# A helical minibinder for a hemerythrin domain-containing protein

Target, a hemerythrin domain-containing protein: MLDIVSGSSLRDVMAGHAEQIRLCQTLESIADSLPREIDVALCRDAASAILPIMTRVVQSEQEALTQELAERGPSRMIDLTATVSRILRENAEDLSYAEELQETLRELAEGSRSVSTDALGYMLRSFFESRRRRIALEREILTALAAPDR

Starting binder, 78 residues: SIEELEARMDAVEERGARQAKPLVDRDAEVSARSDGDGDGEREMREITEELKQLAKAVFQEFLELRREKRREFRELMA

Co-folded model of the target and the binder:
């Protein structure tokens, strides 16, 4: 891992990937089970985990991004301020879905019959697909930063 | 409306980038002049903290708009 990450902020981002991948796998299993069979324990576990995980993840990503922006200076790498602003927007979308998913999965685990499984499925897939794309991007960026200059 | 919320999100995104630019430019100016002395390092740390606070504020604006968009979507589906 390790020597390819020059700052502790980027190392924190990478360290969080395994936890997010496991979360995404859990959410995908729930989404695949809809509407027929609902694993109450799995929904309860996901509801407990999603917002604490995503709060830490968002904070780590935003700290790493602002550190990179300050250290790299202006426009040395393309329009980095616009890229950071877009990532903040995507993070807010992900956190908002995490809030909704926490509430909805908890209600489902408690036996609520008012949960729309179509809406839940949409939110689950939007969330874990967005997170998987972000993790892939972050790994590619770190690979590029570790590559020797030519 | 949902379209109106998307336009507000676009505006926040552009404003966030625009507000960050002077801080990034000031950081570059400090870096070019200081050659690693203590005053320069302190000022760069201060600029980094300003960028972090700006990012938090911009993120909070996005989050509130996403929460509002979520509420409007629910009303449409009701």
């Amino acid at each position: 891992m390790l020597d390819i990450v020059s700052g502790s902020s980027l190392r924190d981002v990478m360290a969080g990937h395994a936890e997010q991948i496991r979360l995404c796998q859990t959410l995908e299993s729930i989404a695949d089970s809809l509407p027929r069979e609902i694993d109450v324990a799995l929904c309860r576990d996901a509801a407990s985990a999603i917002l604490p995980i995503m709060t830490r993840v968002v904070q780590s990503e935003q700290e790493a991004l602002t550190q990179e922006l300050a250290e790299r200076g202006p426009s040395r790498m393309i329009d980095l301020t616009a890229t950071v602003s877009r990532i903040l927007r995507e993070n807010a979308e992900d956190l908002s879905y995490a809030e909704e998913l926490q509430e909805t999965l908890r209600e489902l685990a408690e036996g609520s019959r008012s949960v729309s499984t179509d809406a839940l499925g949409y939110m689950l897939r939007s969330f874990f697909e967005s997170r998987r794309r972000r993790i892939a991007l972050e790994r590619e960026i770190l690979t590029a930063l570790a590559a020797p200059d030519r | 409306s949902i379209e109106e919320l998307e336009a507000r999100m676009d505006a926040v995104e552009e404003r966030g980038a625009r507000q960050a630019k002077p801080l990034v430019d000031r950081d570059a100016e400090v870096s070019a002049r200081s050659d690693g002395d203590g005053d320069g390092e302190r000022e760069m740390r201060e600029i980094t903290e300003e960028l972090k606070q700006l990012a938090k504020a911009v993120f909070q604006e996005f989050l509130e708009l996403r929460r509002e968009k979520r509420r409007e979507f629910r009303e449409l589906m009701a």

The binder lays two helices across a helical face of the target. Target Leu88 and Ala92 form a nonpolar center beside the positive Arg86 and Arg89. To one side lies an uncharged patch around target Leu69, Ala70, Pro74 and Thr81; to the other, an acidic edge at target Glu99, Glu100 and Glu103.

All structures and binding effects here are computed predictions, not measurements. Each mutant is made from and compared with the reference, the best design so far, which is initially the starting binder.

## The center and its flanks

What do Met9Arg and Phe62Lys do to the binder?

Result: A large predicted loss. In the reference, binder Met9 rests against target Arg89, and binder Phe62 against target Leu88 and Arg89. The mutant has no reliable pose, plausibly because two positive charges displace nonpolar groups beside an arginine.

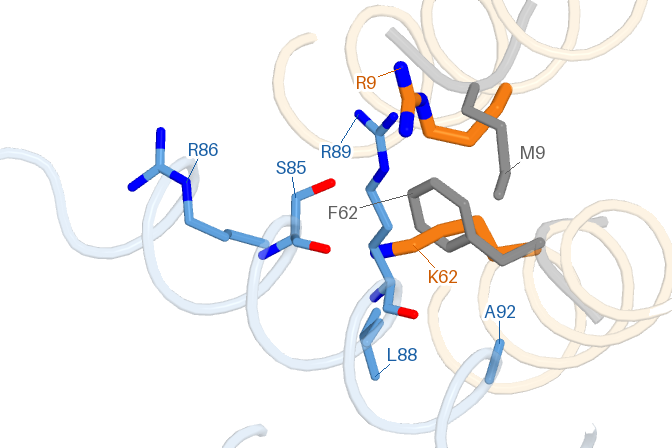
Phe62Lys and Met9Arg on the reference pose near target Leu88 and Arg89, with old side chains gray, new ones orange and target residues blue. In every panel, a dashed line is a polar contact in that particular model; the description keeps to bonds found in a majority of the models.

How do Ala28Arg and Arg70Glu fare?

Result: The mutant scores below the reference. Binder Arg28 keeps the contact with target Pro74 and adds Met77. Binder position 70, however, loses a salt bridge to target Glu99 and a hydrogen bond to the Ser96 backbone. Its new acid sits near target Glu100, suggesting repulsion.

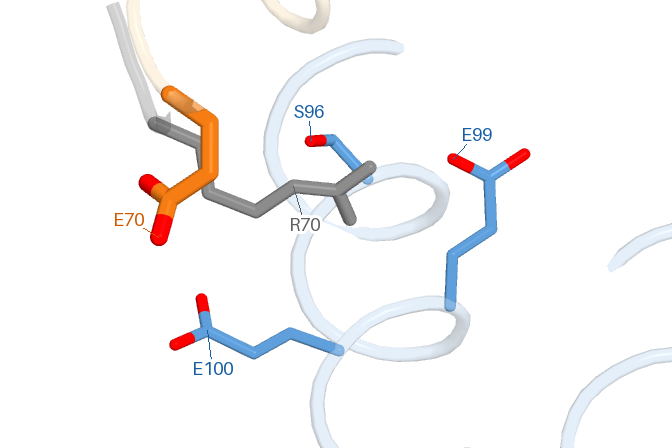
Arg70Glu beside target Ser96, Glu99 and Glu100.

What follows from Thr48Ile with Phe59Met?

Result: By the model, this mutant is far less likely to bind. Binder Thr48 originally touches target Ala70, while binder Phe59 spans target Gln62, Asn91, Ala92 and Leu95. Flexible methionine may fit worse than a flat ring, but without a dependable pose neither replacement can be singled out.

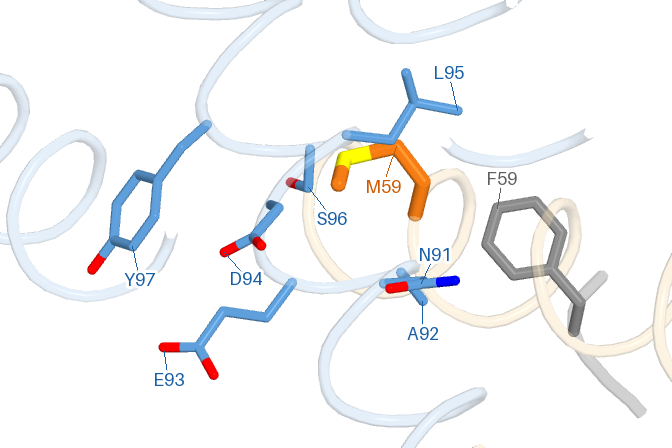
Phe59Met on the reference pose near target Asn91, Ala92 and Leu95.

What about Phe59Glu with Phe62Tyr?

Result: Predicted binding is much worse, and the binder's placement is uncertain. Both replacements add polarity where binder phenylalanines cover target Leu88 and Ala92, and burying those polar groups may be costly.

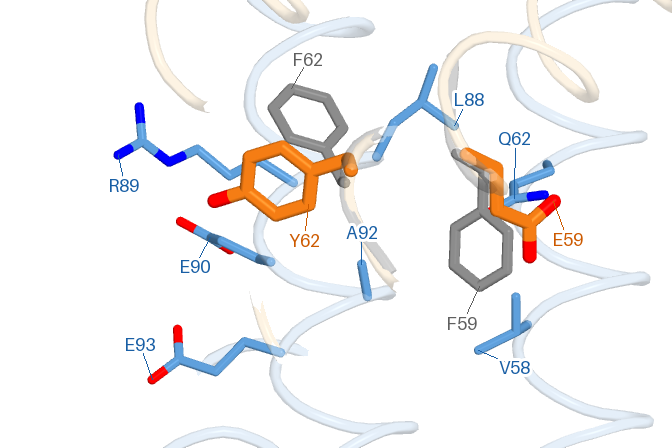
Phe59Glu and Phe62Tyr on the reference pose near target Gln62, Leu88 and Ala92.

## Around the rim

How do Asp27His and Arg67Asp compare with the reference?

Result: A predicted gain, and both replacements enter the reference. Binder His27 stays against target Ala70 and adds a hydrogen bond to its backbone, while binder Lys52 gains a salt bridge to target Glu63. These may outweigh the apparent costs: binder position 67 now faces target Glu99 with a like charge, and binder Arg66 loses its bridge to target Glu93.

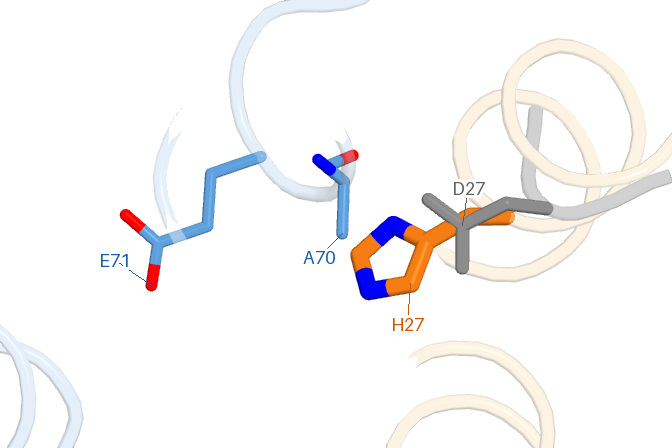
Asp27His beside target Ala70 and Glu71.

What happens with Asp10Gln and Leu63Trp?

Result: The mutant is expected to be a weaker binder. Binder Trp63 extends beyond target Ala92 and Leu95 to Ser96 and Glu99. Binder position 10 trades its salt bridge with target Arg89 for a hydrogen bond, which may cost more than the larger ring returns.

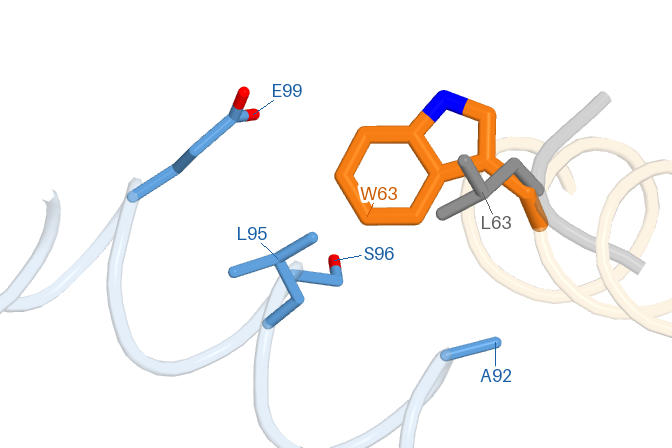
Leu63Trp among target Ala92, Leu95, Ser96 and Glu99.

What is the effect of Val24Ile and Ala55Val?

Result: This pair scores far below the reference. Binder Ile24 keeps target Leu69 but loses Gly73 and Pro74, while binder Val55 makes fuller contact with target Leu88. Extra bulk may shift how the helices sit, though these modest changes hardly explain so large a drop.

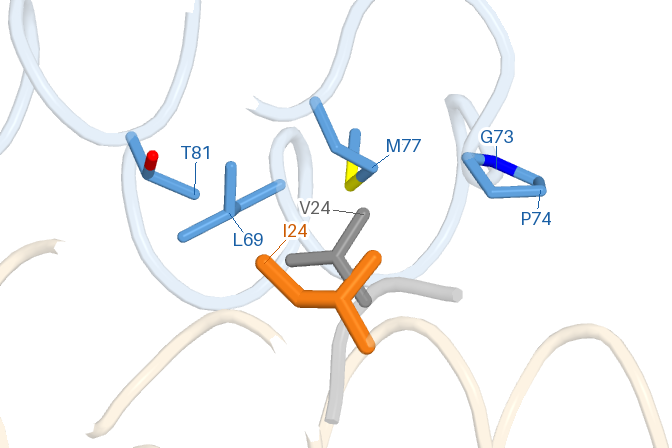
Val24Ile near target Leu69, Gly73 and Pro74.

Where do Glu6Asn and Lys21Leu leave the design?

Result: Predicted binding is about the same, so the reference stays. Binder position 6 gives up its salt bridge to target Arg89, binder Leu21 settles against target Thr81, and binder Lys52 gains a hydrogen bond to target Gln67. These effects may be small or may cancel.

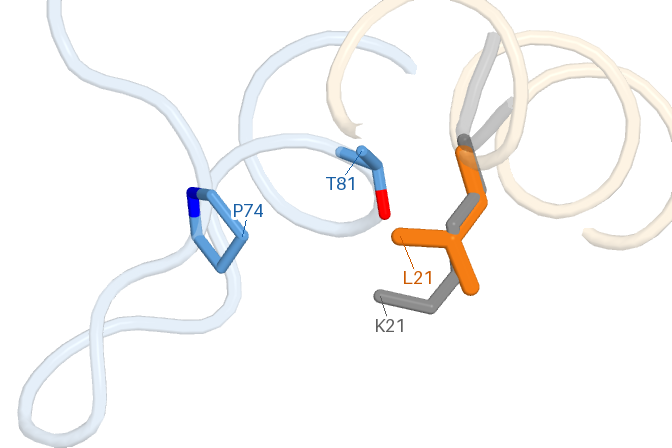
Lys21Leu near target Pro74 and Thr81.

## The target's arginines and the center

What comes of Asp10Trp with Phe62Asp?

Result: The mutant is predicted to bind far worse, with no trustworthy pose. It removes an acid paired with target Arg89 and the ring covering target Leu88. A short, charged aspartate is probably a poor partner for that leucine.

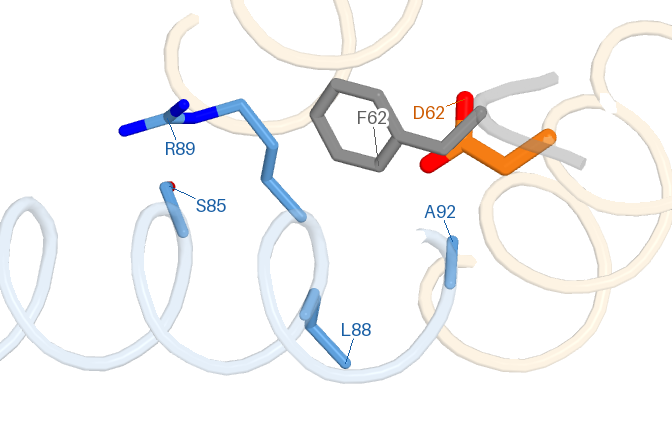
Phe62Asp near target Leu88, Arg89 and Ala92.

How does the binder respond to Glu13Lys and Phe59Leu?

Result: The predicted loss is large, and no clear binding position emerges. Binder Glu13 normally bridges target Arg86 and Arg89, so lysine probably turns attraction into repulsion. Binder Leu59 also offers less surface to target Val58, Gln62, Asn91 and Ala92.

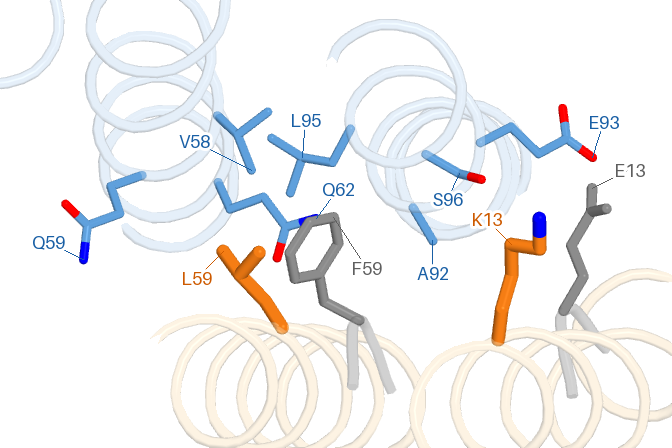
Phe59Leu and Glu13Lys, with target Val58, Gln62 and Ala92.

## The patch at target Thr81 and its neighbors

What do Ala20Met and Arg66Ile bring?

Result: The mutant scores above the reference and takes its place, carrying both replacements forward. Binder Ala20 reaches only target Thr81, whereas methionine also reaches Val84 and Ser85. Binder position 66 keeps target Glu93 and exchanges Ser96 for Ala92, and binder Ala55 regains contact with target Leu88. Better nonpolar coverage at either site could explain the gain.

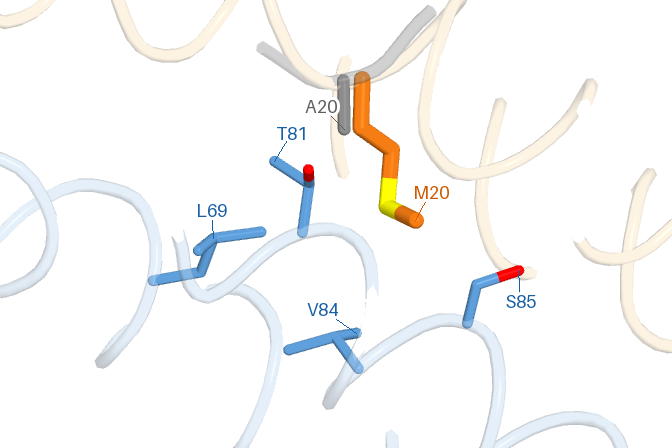
Ala20Met beside target Thr81, Val84 and Ser85.

What changes with Met9Ile and Met20Ile?

Result: The mutant scores about level with the reference and is not kept. Binder Ile9 still lies against target Arg89, and binder Ile20 retains target Thr81 and Val84 while losing Ser85. Both positions seem to tolerate another sizable nonpolar side chain.

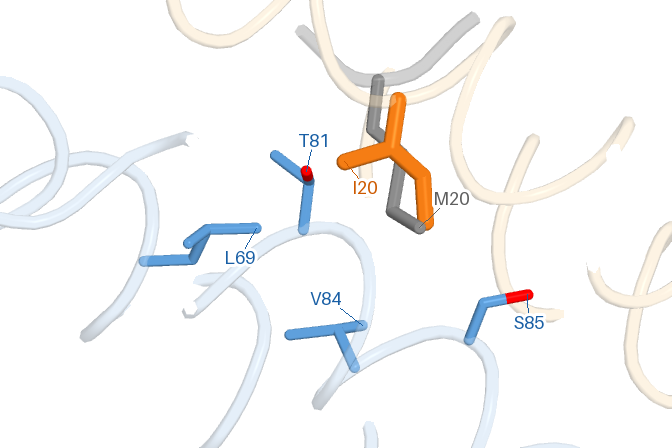
Met20Ile beside target Thr81, Val84 and Ser85.

How do Phe59Asp and Phe73Arg perform?

Result: By the model, the mutant is less likely to bind. Binder Asp59 only grazes target Gln62, Leu88 and Ala92, giving up the ring's broad contact. Binder position 73 has no consistent target contact before or after, so the missing ring at 59 is the likelier cause.

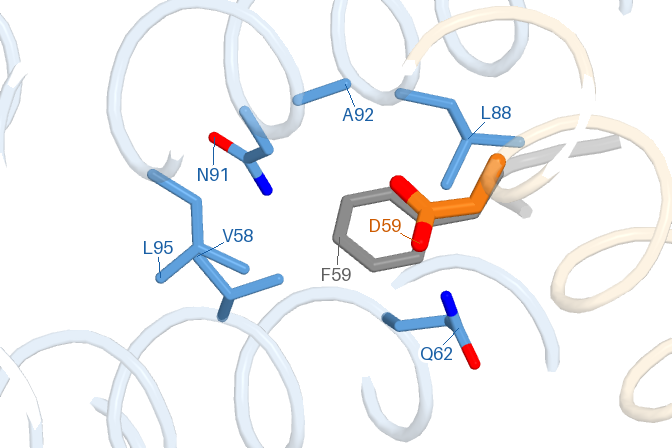
Phe59Asp near target Gln62, Leu88 and Ala92.

What happens when Asp10Gln accompanies Gly16Tyr?

Result: A much weaker binder is expected. Binder Gln10 scarcely reaches target Arg89, so the salt bridge is gone. Binder Tyr16 meets target Ser85 and Leu88, but binder Met20 loses the former, and binder Ala55 and Val58 lose the latter. A ring in place of glycine may wedge the surfaces apart.

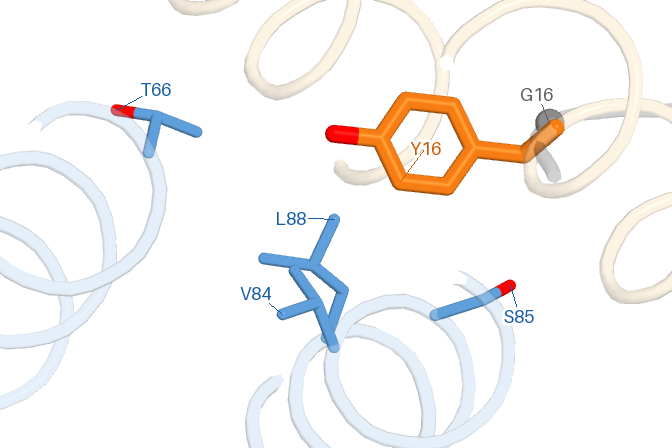
Gly16Tyr near target Val84, Ser85 and Leu88.

What do Lys21Ile and Asp67Pro do?

Result: Predicted binding hardly changes, and the reference stands. Binder Ile21 gains contact with target Thr81, and binder Pro67 removes the like charge near target Glu99. Proline's tendency to disturb helices might offset any benefit.

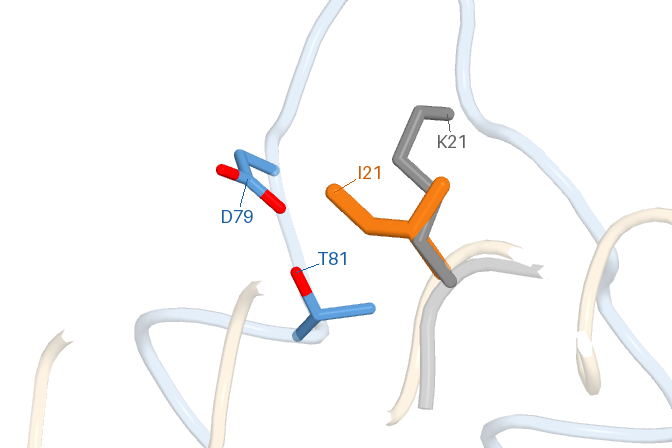
Lys21Ile near target Asp79 and Thr81.

How does Val24Met with Leu51Asp fare?

Result: It scores far below the reference and cannot be placed reliably. In the reference, binder Val24 touches target Leu69 and Pro74, and binder Leu51 covers target Thr66, Leu69 and Ala70. Burying a charge in this uncharged patch is probably costly, and methionine may crowd it.

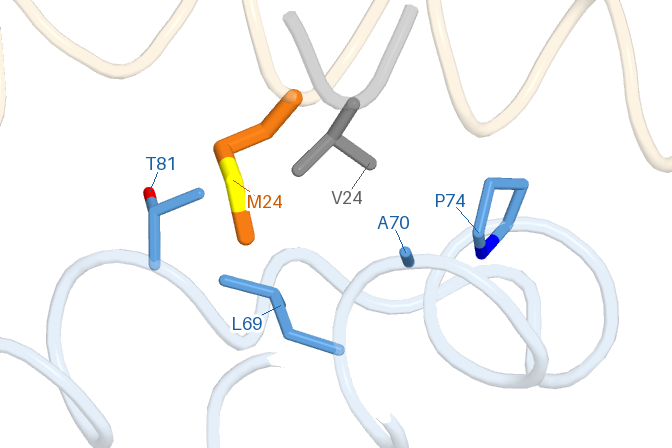
Val24Met on the reference pose near target Leu69, Ala70 and Pro74.

## The whole interface

The best design carries Ala20Met, Asp27His, Arg66Ile and Arg67Asp. It is predicted to bind far better than the starting binder, with a confidently modeled interface.

Its sequence: SIEELEARMDAVEERGARQMKPLVDRHAEVSARSDGDGDGEREMREITEELKQLAKAVFQEFLELIDEKRREFRELMA

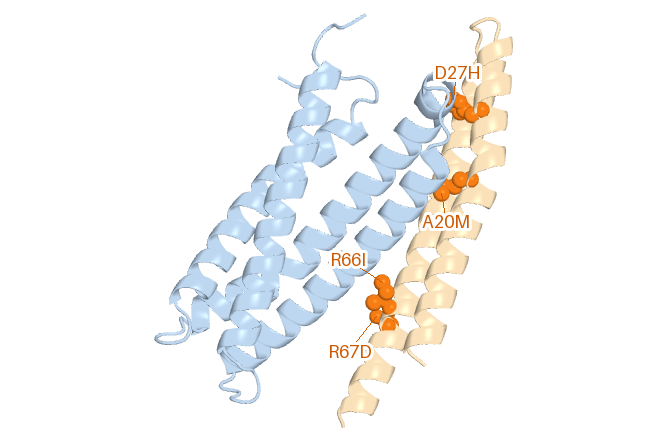
The whole complex, with the target pale blue, the binder pale orange and side chains that differ from the start as orange spheres.

Because replacements come in pairs, preferences at single positions are inferences. At the center, the predictions favor phenylalanine at binder positions 59 and 62, over target Leu88 and Ala92. They also favor complementary charges: binder Asp10 and Glu13 facing the target's arginines, and binder Arg70 facing its acidic edge. Binder positions 6, 21 and 67 appear more forgiving.

Over the uncharged patch, the predictions favor methionine or isoleucine at binder position 20, valine at 24, leucine at 51, and histidine at 27 to hydrogen-bond with the target backbone. Isoleucine at binder position 66 appears to suit target Ala92. They disfavor charges at binder positions 51, 59 and 62, positive side chains at 9 and 13, and extra bulk at 16, 24 and 55.